User: The target is the ribonuclease P protein component from Rhodocyclales: MRRAGCAWESEARSGGGAPCRIQVASDQRFRRSCRLTRPADFTGVFALRRRLASAHFQLNYRPNCCRSARLGVVVPRKLAALAVHRNLLKRICRECFRSHRAGLPECDIVFRLSSRFGRPQRVEVRAEVERLLVRLCEIPAAGSR

The starting design is a 63-residue minibinder: DKEEFARALKEAGVLSPEAVERLYREAKSENDLIDLVMDHLQENGAPKKIKEKAMAIYIELNQ

A model of the two together, with the target as the first chain:
């Protein structure tokens, strides 16, 4: 029975020097431990409906137990049909996340593309993504339940 | 895309074909459809595994 508050989720991960916190404190590079990969992680973030919107992205967020921010990126094929464009958008999101990670609240974060770019320019995309991260930092208690 | 996601949901049996059809018509986009699907599954008390399967399909299609 996997009811809420199971042992693997609770205090032991927060009190024992969690790997996520240690990795964030010492390294700004994007690593597997900073990445949302499991469907359950995405489900949890989207379920809270805590969102910031820009011209082309939604930033969805949820407090986590890792003592550090983690990132997921969703780029629908209909909104970016070319793989090179999807990869560019994902790369920019990851780079911006990496650069700001130490200052981000303790949240799981999902960028989701919500409208089509015409011709995405790196500078413009980066500015939009970075502004969303700055806005997240301006929310009081974004990383608390 | 919205049509591809709806087809995958029906094939996986995550929810009834009638529910998929209804939510598909209501949804304005694939992003809207996944939001509507997750709301539907929550309202009907779907098992956590079913909700995760629906999300997995969405993530897979948008990798």
């Amino acid at each position: 029975m996997r009811r809420a508050g199971c042992a693997w989720e609770s205090e032991a991960r927060s009190g024992g020097g969690a790997p996520c916190r240690i990795q964030v404190a010492s390294d700004q590079r994007f690593r597997r431990s900073c990445r949302l990969t499991r469907p359950a992680d995405f489900t949890g973030v989207f379920a809270l409906r805590r969102r910031l919107a820009s011209a082309h992205f939604q930033l969805n967020y949820r407090p986590n137990c890792c003592r550090s921010a983690r990132l997921g990126v969703v780029v629908p094929r209909k909104l970016a049909a070319l793989a090179v464009h999807r990869n560019l958008l994902k790369r920019i999101c990851r780079e911006c996340f990496r650069s700001h990670r130490a200052g981000l609240p303790e949240c799981d974060i999902v960028f989701r593309l919500s409208s089509r770019f015409g011709r995405p320019q790196r500078v413009e995309v980066r500015a939009e993504v970075e502004r969303l991260l700055v806005r997240l930092c301006e929310i009081p208690a974004a990383g608390s339940r | 895309d919205k049509e591809e996601f709806a087809r995958a949901l029906k094939e996986a049996g995550v929810l009834s074909p009638e529910a998929v059809e209804r939510l598909y018509r209501e949804a304005k986009s694939e992003n809207d459809l996944i939001d509507l699907v997750m709301d539907h599954l929550q309202e009907n008390g779907a098992p956590k595994k079913i909700k995760e399967k629906a999300m997995a399909i969405y993530i897979e299609l948008n990798q």

What is the site like?

Model: It spans target helices, strands and loops, mixing nonpolar residues such as Pro39, Phe42, Phe46 and Val74 with basic ones such as Arg49, Arg51, Arg77 and Arg112. All structures and outcomes here are computed, not measured.

User: The starting binder has no reliable pose, so its contacts are unknown. What affinity change is expected from Lys49Arg, in its helix 4?

Model: None to speak of. The mutation keeps the positive charge, and the pose stays uncertain.

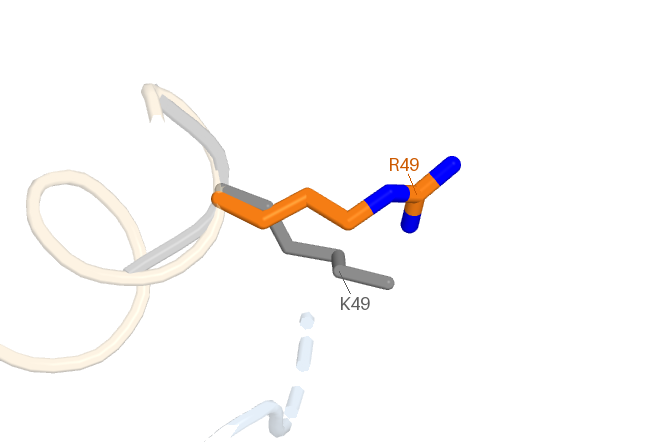
Lys49Arg, with the old binder laid onto the new pose, the old side chain gray and the new orange; target residues, otherwise blue, are too distant to draw. Only one of the repeated predictions is pictured each time, with dashes for its possible hydrogen bonds; the discussion ignores those that don't recur across predictions.

User: Where does Ile59Met, in the same helix, land relative to the start?

Model: On par in the predictions. This more flexible nonpolar side chain leaves the placement unresolved.

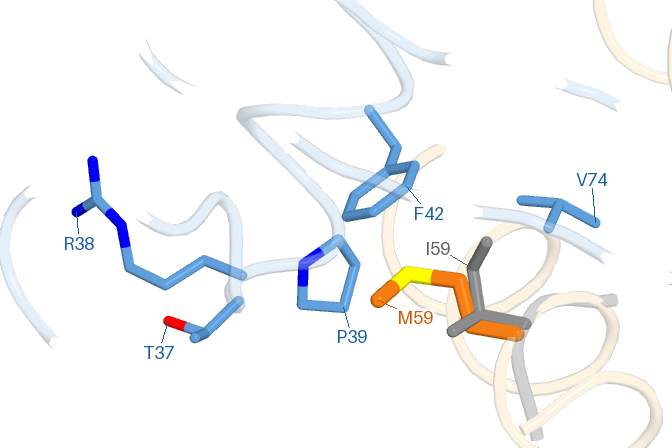
Ile59Met with target Pro39, Phe42 and Val74.

User: Is the predicted effect of nearby Ala56Phe on affinity positive, negative or null?

Model: Negative. The ring may be too bulky, but there is no dependable pose to confirm that.

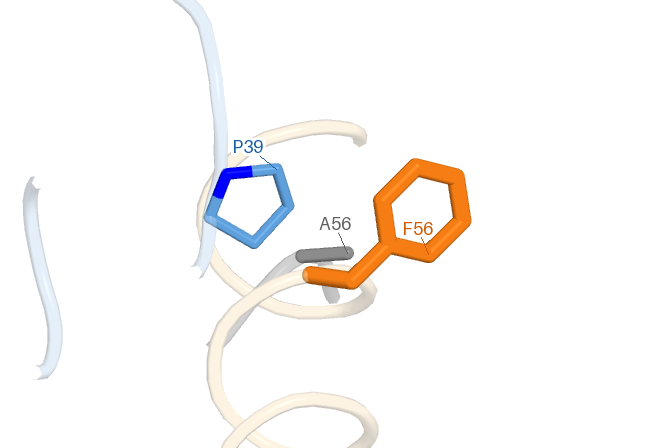
Ala56Phe with target Pro39.

User: How does Lys48Gln, also in helix 4, look for binding?

Model: Promising: predicted binding improves, making this the current lead. A pose emerges in which Gln48 grazes target Thr43. Shedding a positive charge may ease the approach to this basic target.

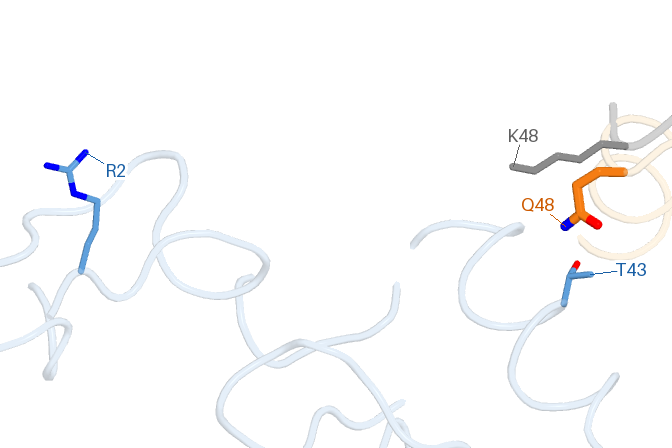
Lys48Gln with target Arg2 and Thr43.

User: Binder Asn31, in helix 3, rests against target Arg112 and hydrogen-bonds to the backbone of target Leu113. What is the net effect of Asn31Gln?

Model: A large loss in predicted binding, with no reliable pose. The extra carbon probably moves the amide out of hydrogen-bonding position.

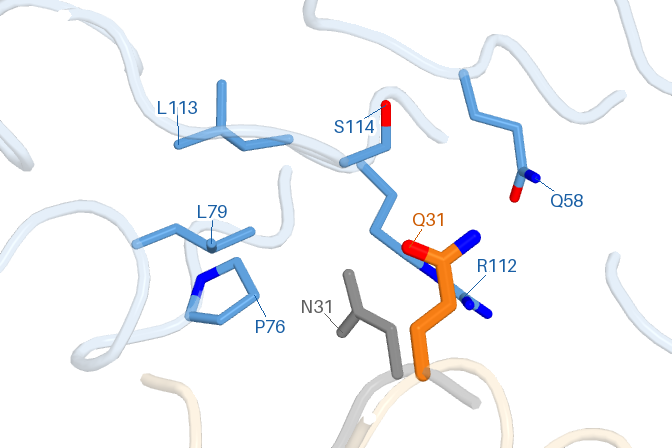
Asn31Gln with target Arg112, Leu113 and Ser114.

User: Binder Asp39, in helix 3, forms a salt bridge with target Arg49. Would Asp39Pro hold on more firmly?

Model: No, it is predicted to hold far less firmly, and its placement becomes uncertain. Proline removes the charge and may also distort the helix.

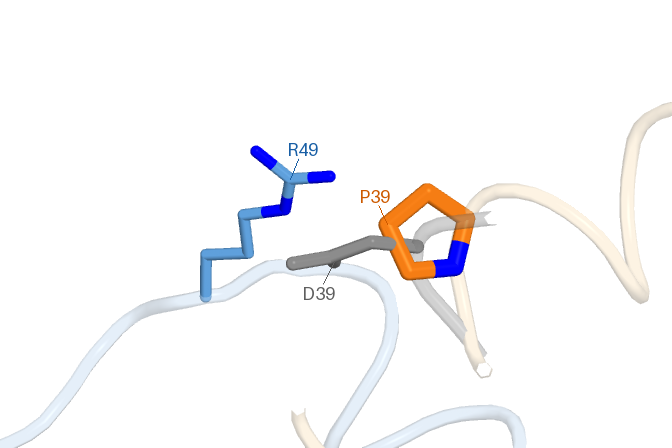
Asp39Pro laid onto the earlier pose, with target Arg49.

User: Binder Asn62, in helix 4, lies against target Pro76 and hydrogen-bonds to the backbone of target Arg77. What affinity change is expected from Asn62Leu?

Model: A large decrease, leaving no clear pose. Leucine is similar in size, but its side chain cannot hydrogen-bond, which likely explains the loss.

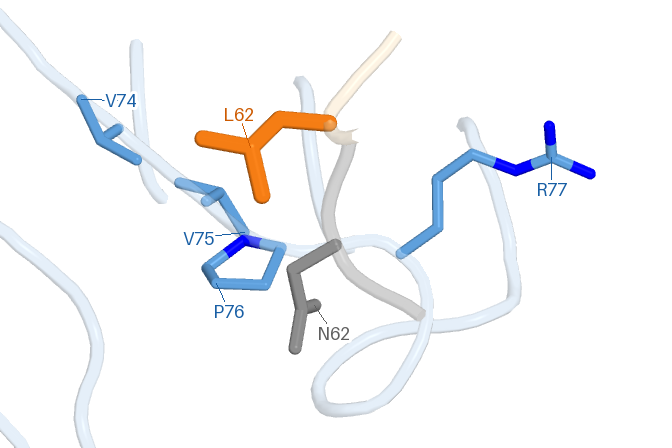
Asn62Leu with target Val74, Val75, Pro76 and Arg77.

User: Binder Tyr58, a turn earlier, leans on target Val74. Where does Tyr58Asp land relative to the current lead?

Model: Far below it in the predictions, with the docking unresolved. Even on a basic target, a small acid seems a poor substitute for a ring covering a nonpolar patch.

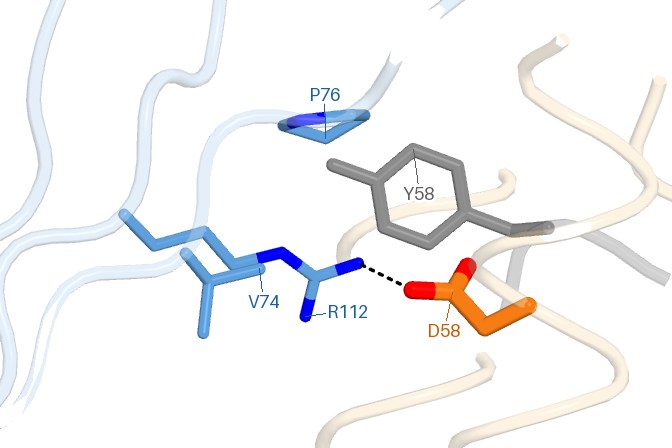
Tyr58Asp with target Val74, Pro76 and Arg112.

User: Binder Asp35, in helix 3, forms salt bridges with target Arg51 and Arg112. Is the predicted effect of Asp35Thr positive, negative or null?

Model: Strongly negative, and no trustworthy pose remains. Neutral threonine presumably cannot replace a carboxylate that engages both arginines.

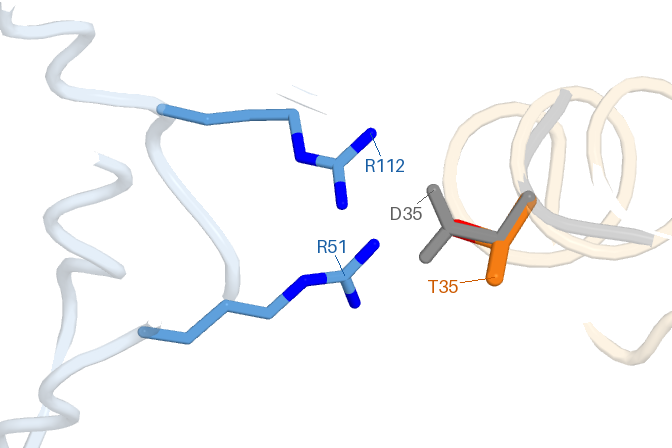
Asp35Thr laid onto the earlier pose, with target Arg51 and Arg112.

User: Binder Glu30, also in helix 3, only brushes target Pro76. How does Glu30Asp look?

Model: Poor: modelled binding deteriorates sharply and the pose becomes unclear. That light contact does not explain it, though aspartate's lower helix propensity might contribute.

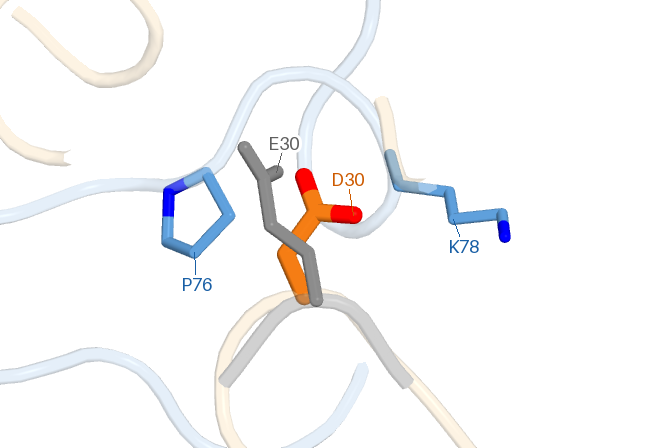
Glu30Asp with target Pro76 and Lys78.

User: Binder Glu52, in helix 4, sits against target Ala40. What is the net effect of Glu52Ser?

Model: A loss in predicted binding, without a settled pose. Serine may be too short for that contact, and it gives up a charge complementary to the target.

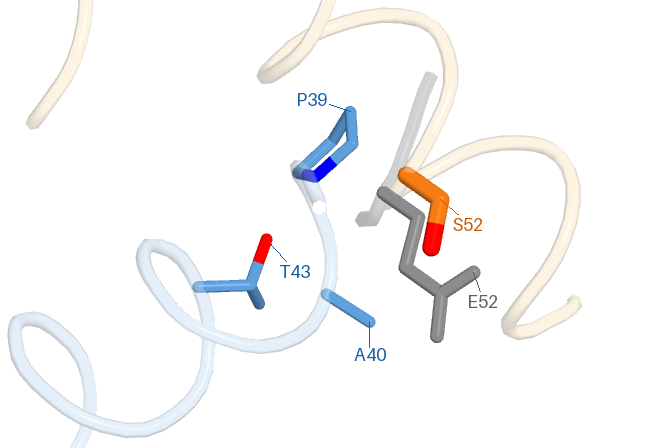
Glu52Ser with target Pro39, Ala40 and Thr43.

User: Binder Leu61, near the end of helix 4, just reaches target Arg77. Would Leu61Thr grip more firmly?

Model: No, the computed grip is far weaker and the placement doubtful. So slight a contact explains little; beta-branched threonine may unsettle the helix.

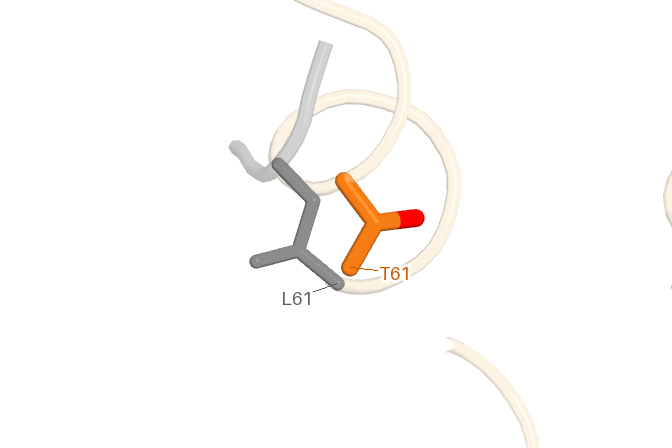
Leu61Thr, with no target residue close enough to draw.

User: Binder Lys49 has no lasting target contact, while binder Ile59 presses on target Phe42. What affinity change is expected from Lys49Arg/Ile59Leu?

Model: A large increase, and both mutations join the current lead. Arg49 still has no steady partner, and Leu59 still meets target Phe42. Leucine may fit the ring better, but this trial cannot separate the two mutations, and Lys49Arg alone was neutral in a different background.

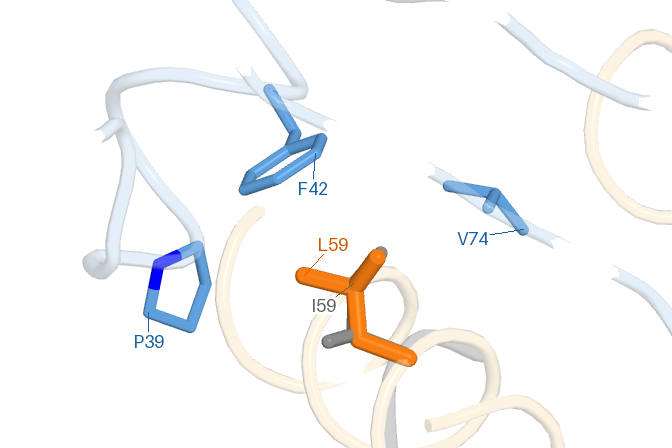
Ile59Leu with target Pro39, Phe42 and Val74.

User: Binder Asn62 still touches target Pro76 and bonds to the backbone of target Arg77. Where does Asn62Phe land?

Model: Far below the current lead in predicted binding, with no dependable pose. Like leucine, phenylalanine lacks the amide, again suggesting that the hydrogen bond matters.

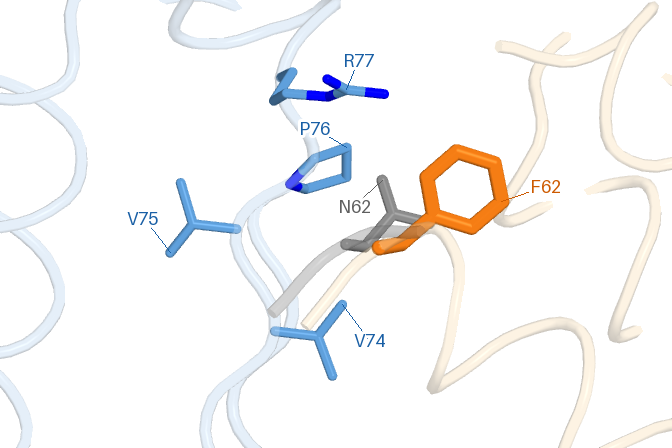
Asn62Phe with target Val74, Val75, Pro76 and Arg77.

User: Binder Ile34, in helix 3, skims target Arg112. Is the predicted effect of Ile34Met positive, negative or null?

Model: Positive, so it enters the current lead. Met34 also only skims that arginine, while binder Gln48 gains a hydrogen bond to target Thr43. The local contact offers no explanation, but flexible methionine may let the helices settle differently.

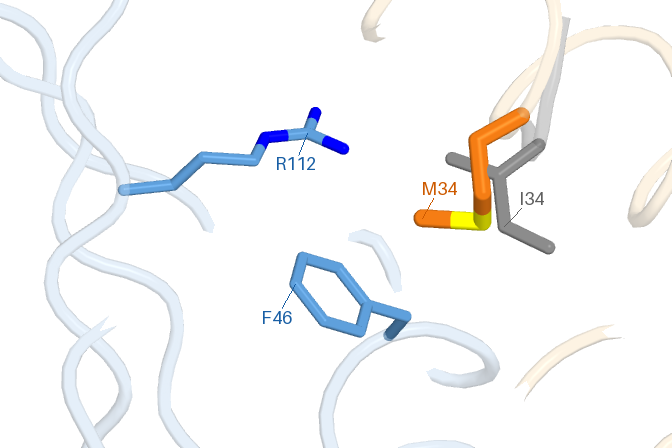
Ile34Met with target Phe46 and Arg112.

User: Binder Gln42, in helix 3, has no steady target partner, and binder Ala56 rests on target Pro39. How does Gln42Val/Ala56Gly look?

Model: Unremarkable, with predicted binding about unchanged, so the current lead stays. Val42 grazes target Ala47, and Gly56 only brushes target Pro39. Binder Tyr58 gains a hydrogen bond to target Arg112, and binder Leu59 now meets target Pro39, perhaps offsetting the lost methyl group.

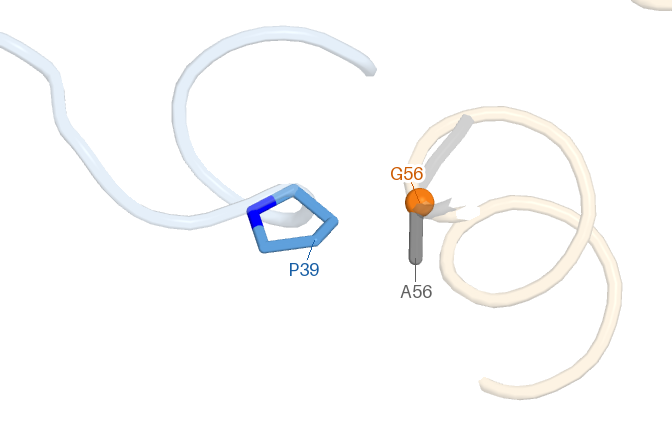
Ala56Gly with target Pro39.

User: Binder Asp35 pairs with target Arg51 and Arg112, and binder Gln48 hydrogen-bonds to target Thr43. What is the net effect of Asp35Val/Gln48His?

Model: A large predicted loss, with the pose unresolved. Losing the salt bridges would fit the Asp35Thr trial, but the histidine may contribute too.

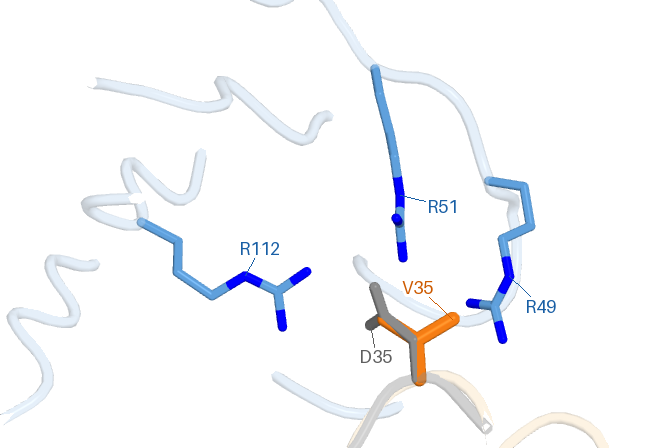
Asp35Val laid onto the earlier pose, with target Arg49, Arg51 and Arg112.

User: Binder Leu15, in a loop, makes no consistent target contact, and binder Ala56 sits on target Pro39. Would Leu15Met/Ala56Gly hold more firmly?

Model: No, about as firmly by prediction, so neither mutation is kept. Met15 finds no steady partner and Gly56 only grazes target Pro39. Binder Leu59 again settles against that proline, possibly compensating.

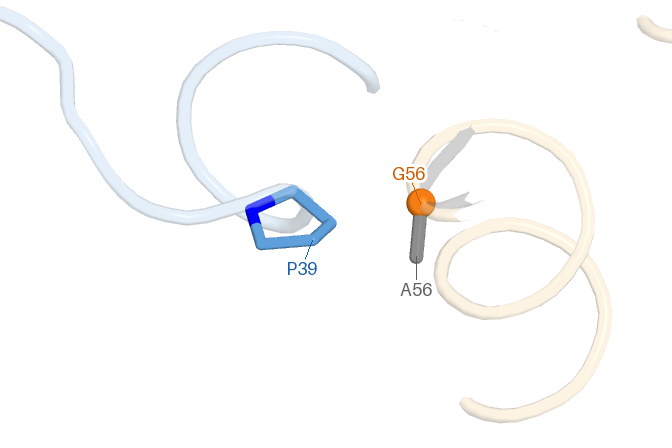
Ala56Gly with target Pro39, the old binder laid onto the new pose.

User: Which design is best overall?

Model: The one carrying Ile34Met/Lys48Gln/Lys49Arg/Ile59Leu: DKEEFARALKEAGVLSPEAVERLYREAKSENDLMDLVMDHLQENGAPQRIKEKAMAIYLELNQ

Its predicted binding is far better than the start's, and its interface is modelled with confidence.

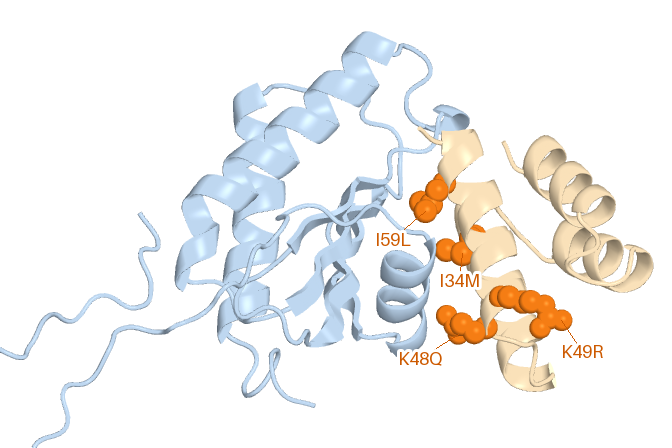
The final complex, with the target pale blue, the binder pale orange and side chains that differ from the start as orange spheres.

User: What does this target want from a binder?

Model: The predictions favor acids facing its arginines: binder Asp35 for target Arg51 and Arg112, and binder Asp39 for target Arg49. They also favor well-placed amides, with binder Asn31 and Asn62 bonding to the target backbone at Leu113 and Arg77, and binder Gln48 to target Thr43.

Helix 4 supplies most of the nonpolar packing. Binder Tyr58 covers target Val74, and binder Leu59, favored together with Arg49, meets target Phe42. Binder Met55 lies across target Pro39, Phe42, Thr43 and Phe46, and binder Met38 in helix 3 touches target Thr43, though no trial tests either methionine. Methionine is also preferred to isoleucine at binder position 34.

On the binder, the predictions argue against removing the aspartates, lengthening Asn31, making Asn62 nonpolar or trading Tyr58 for a small acid. They favor a small residue at position 56, and keeping Glu30, Glu52 and Leu61, since even modest contacts do not mean a position is free to change.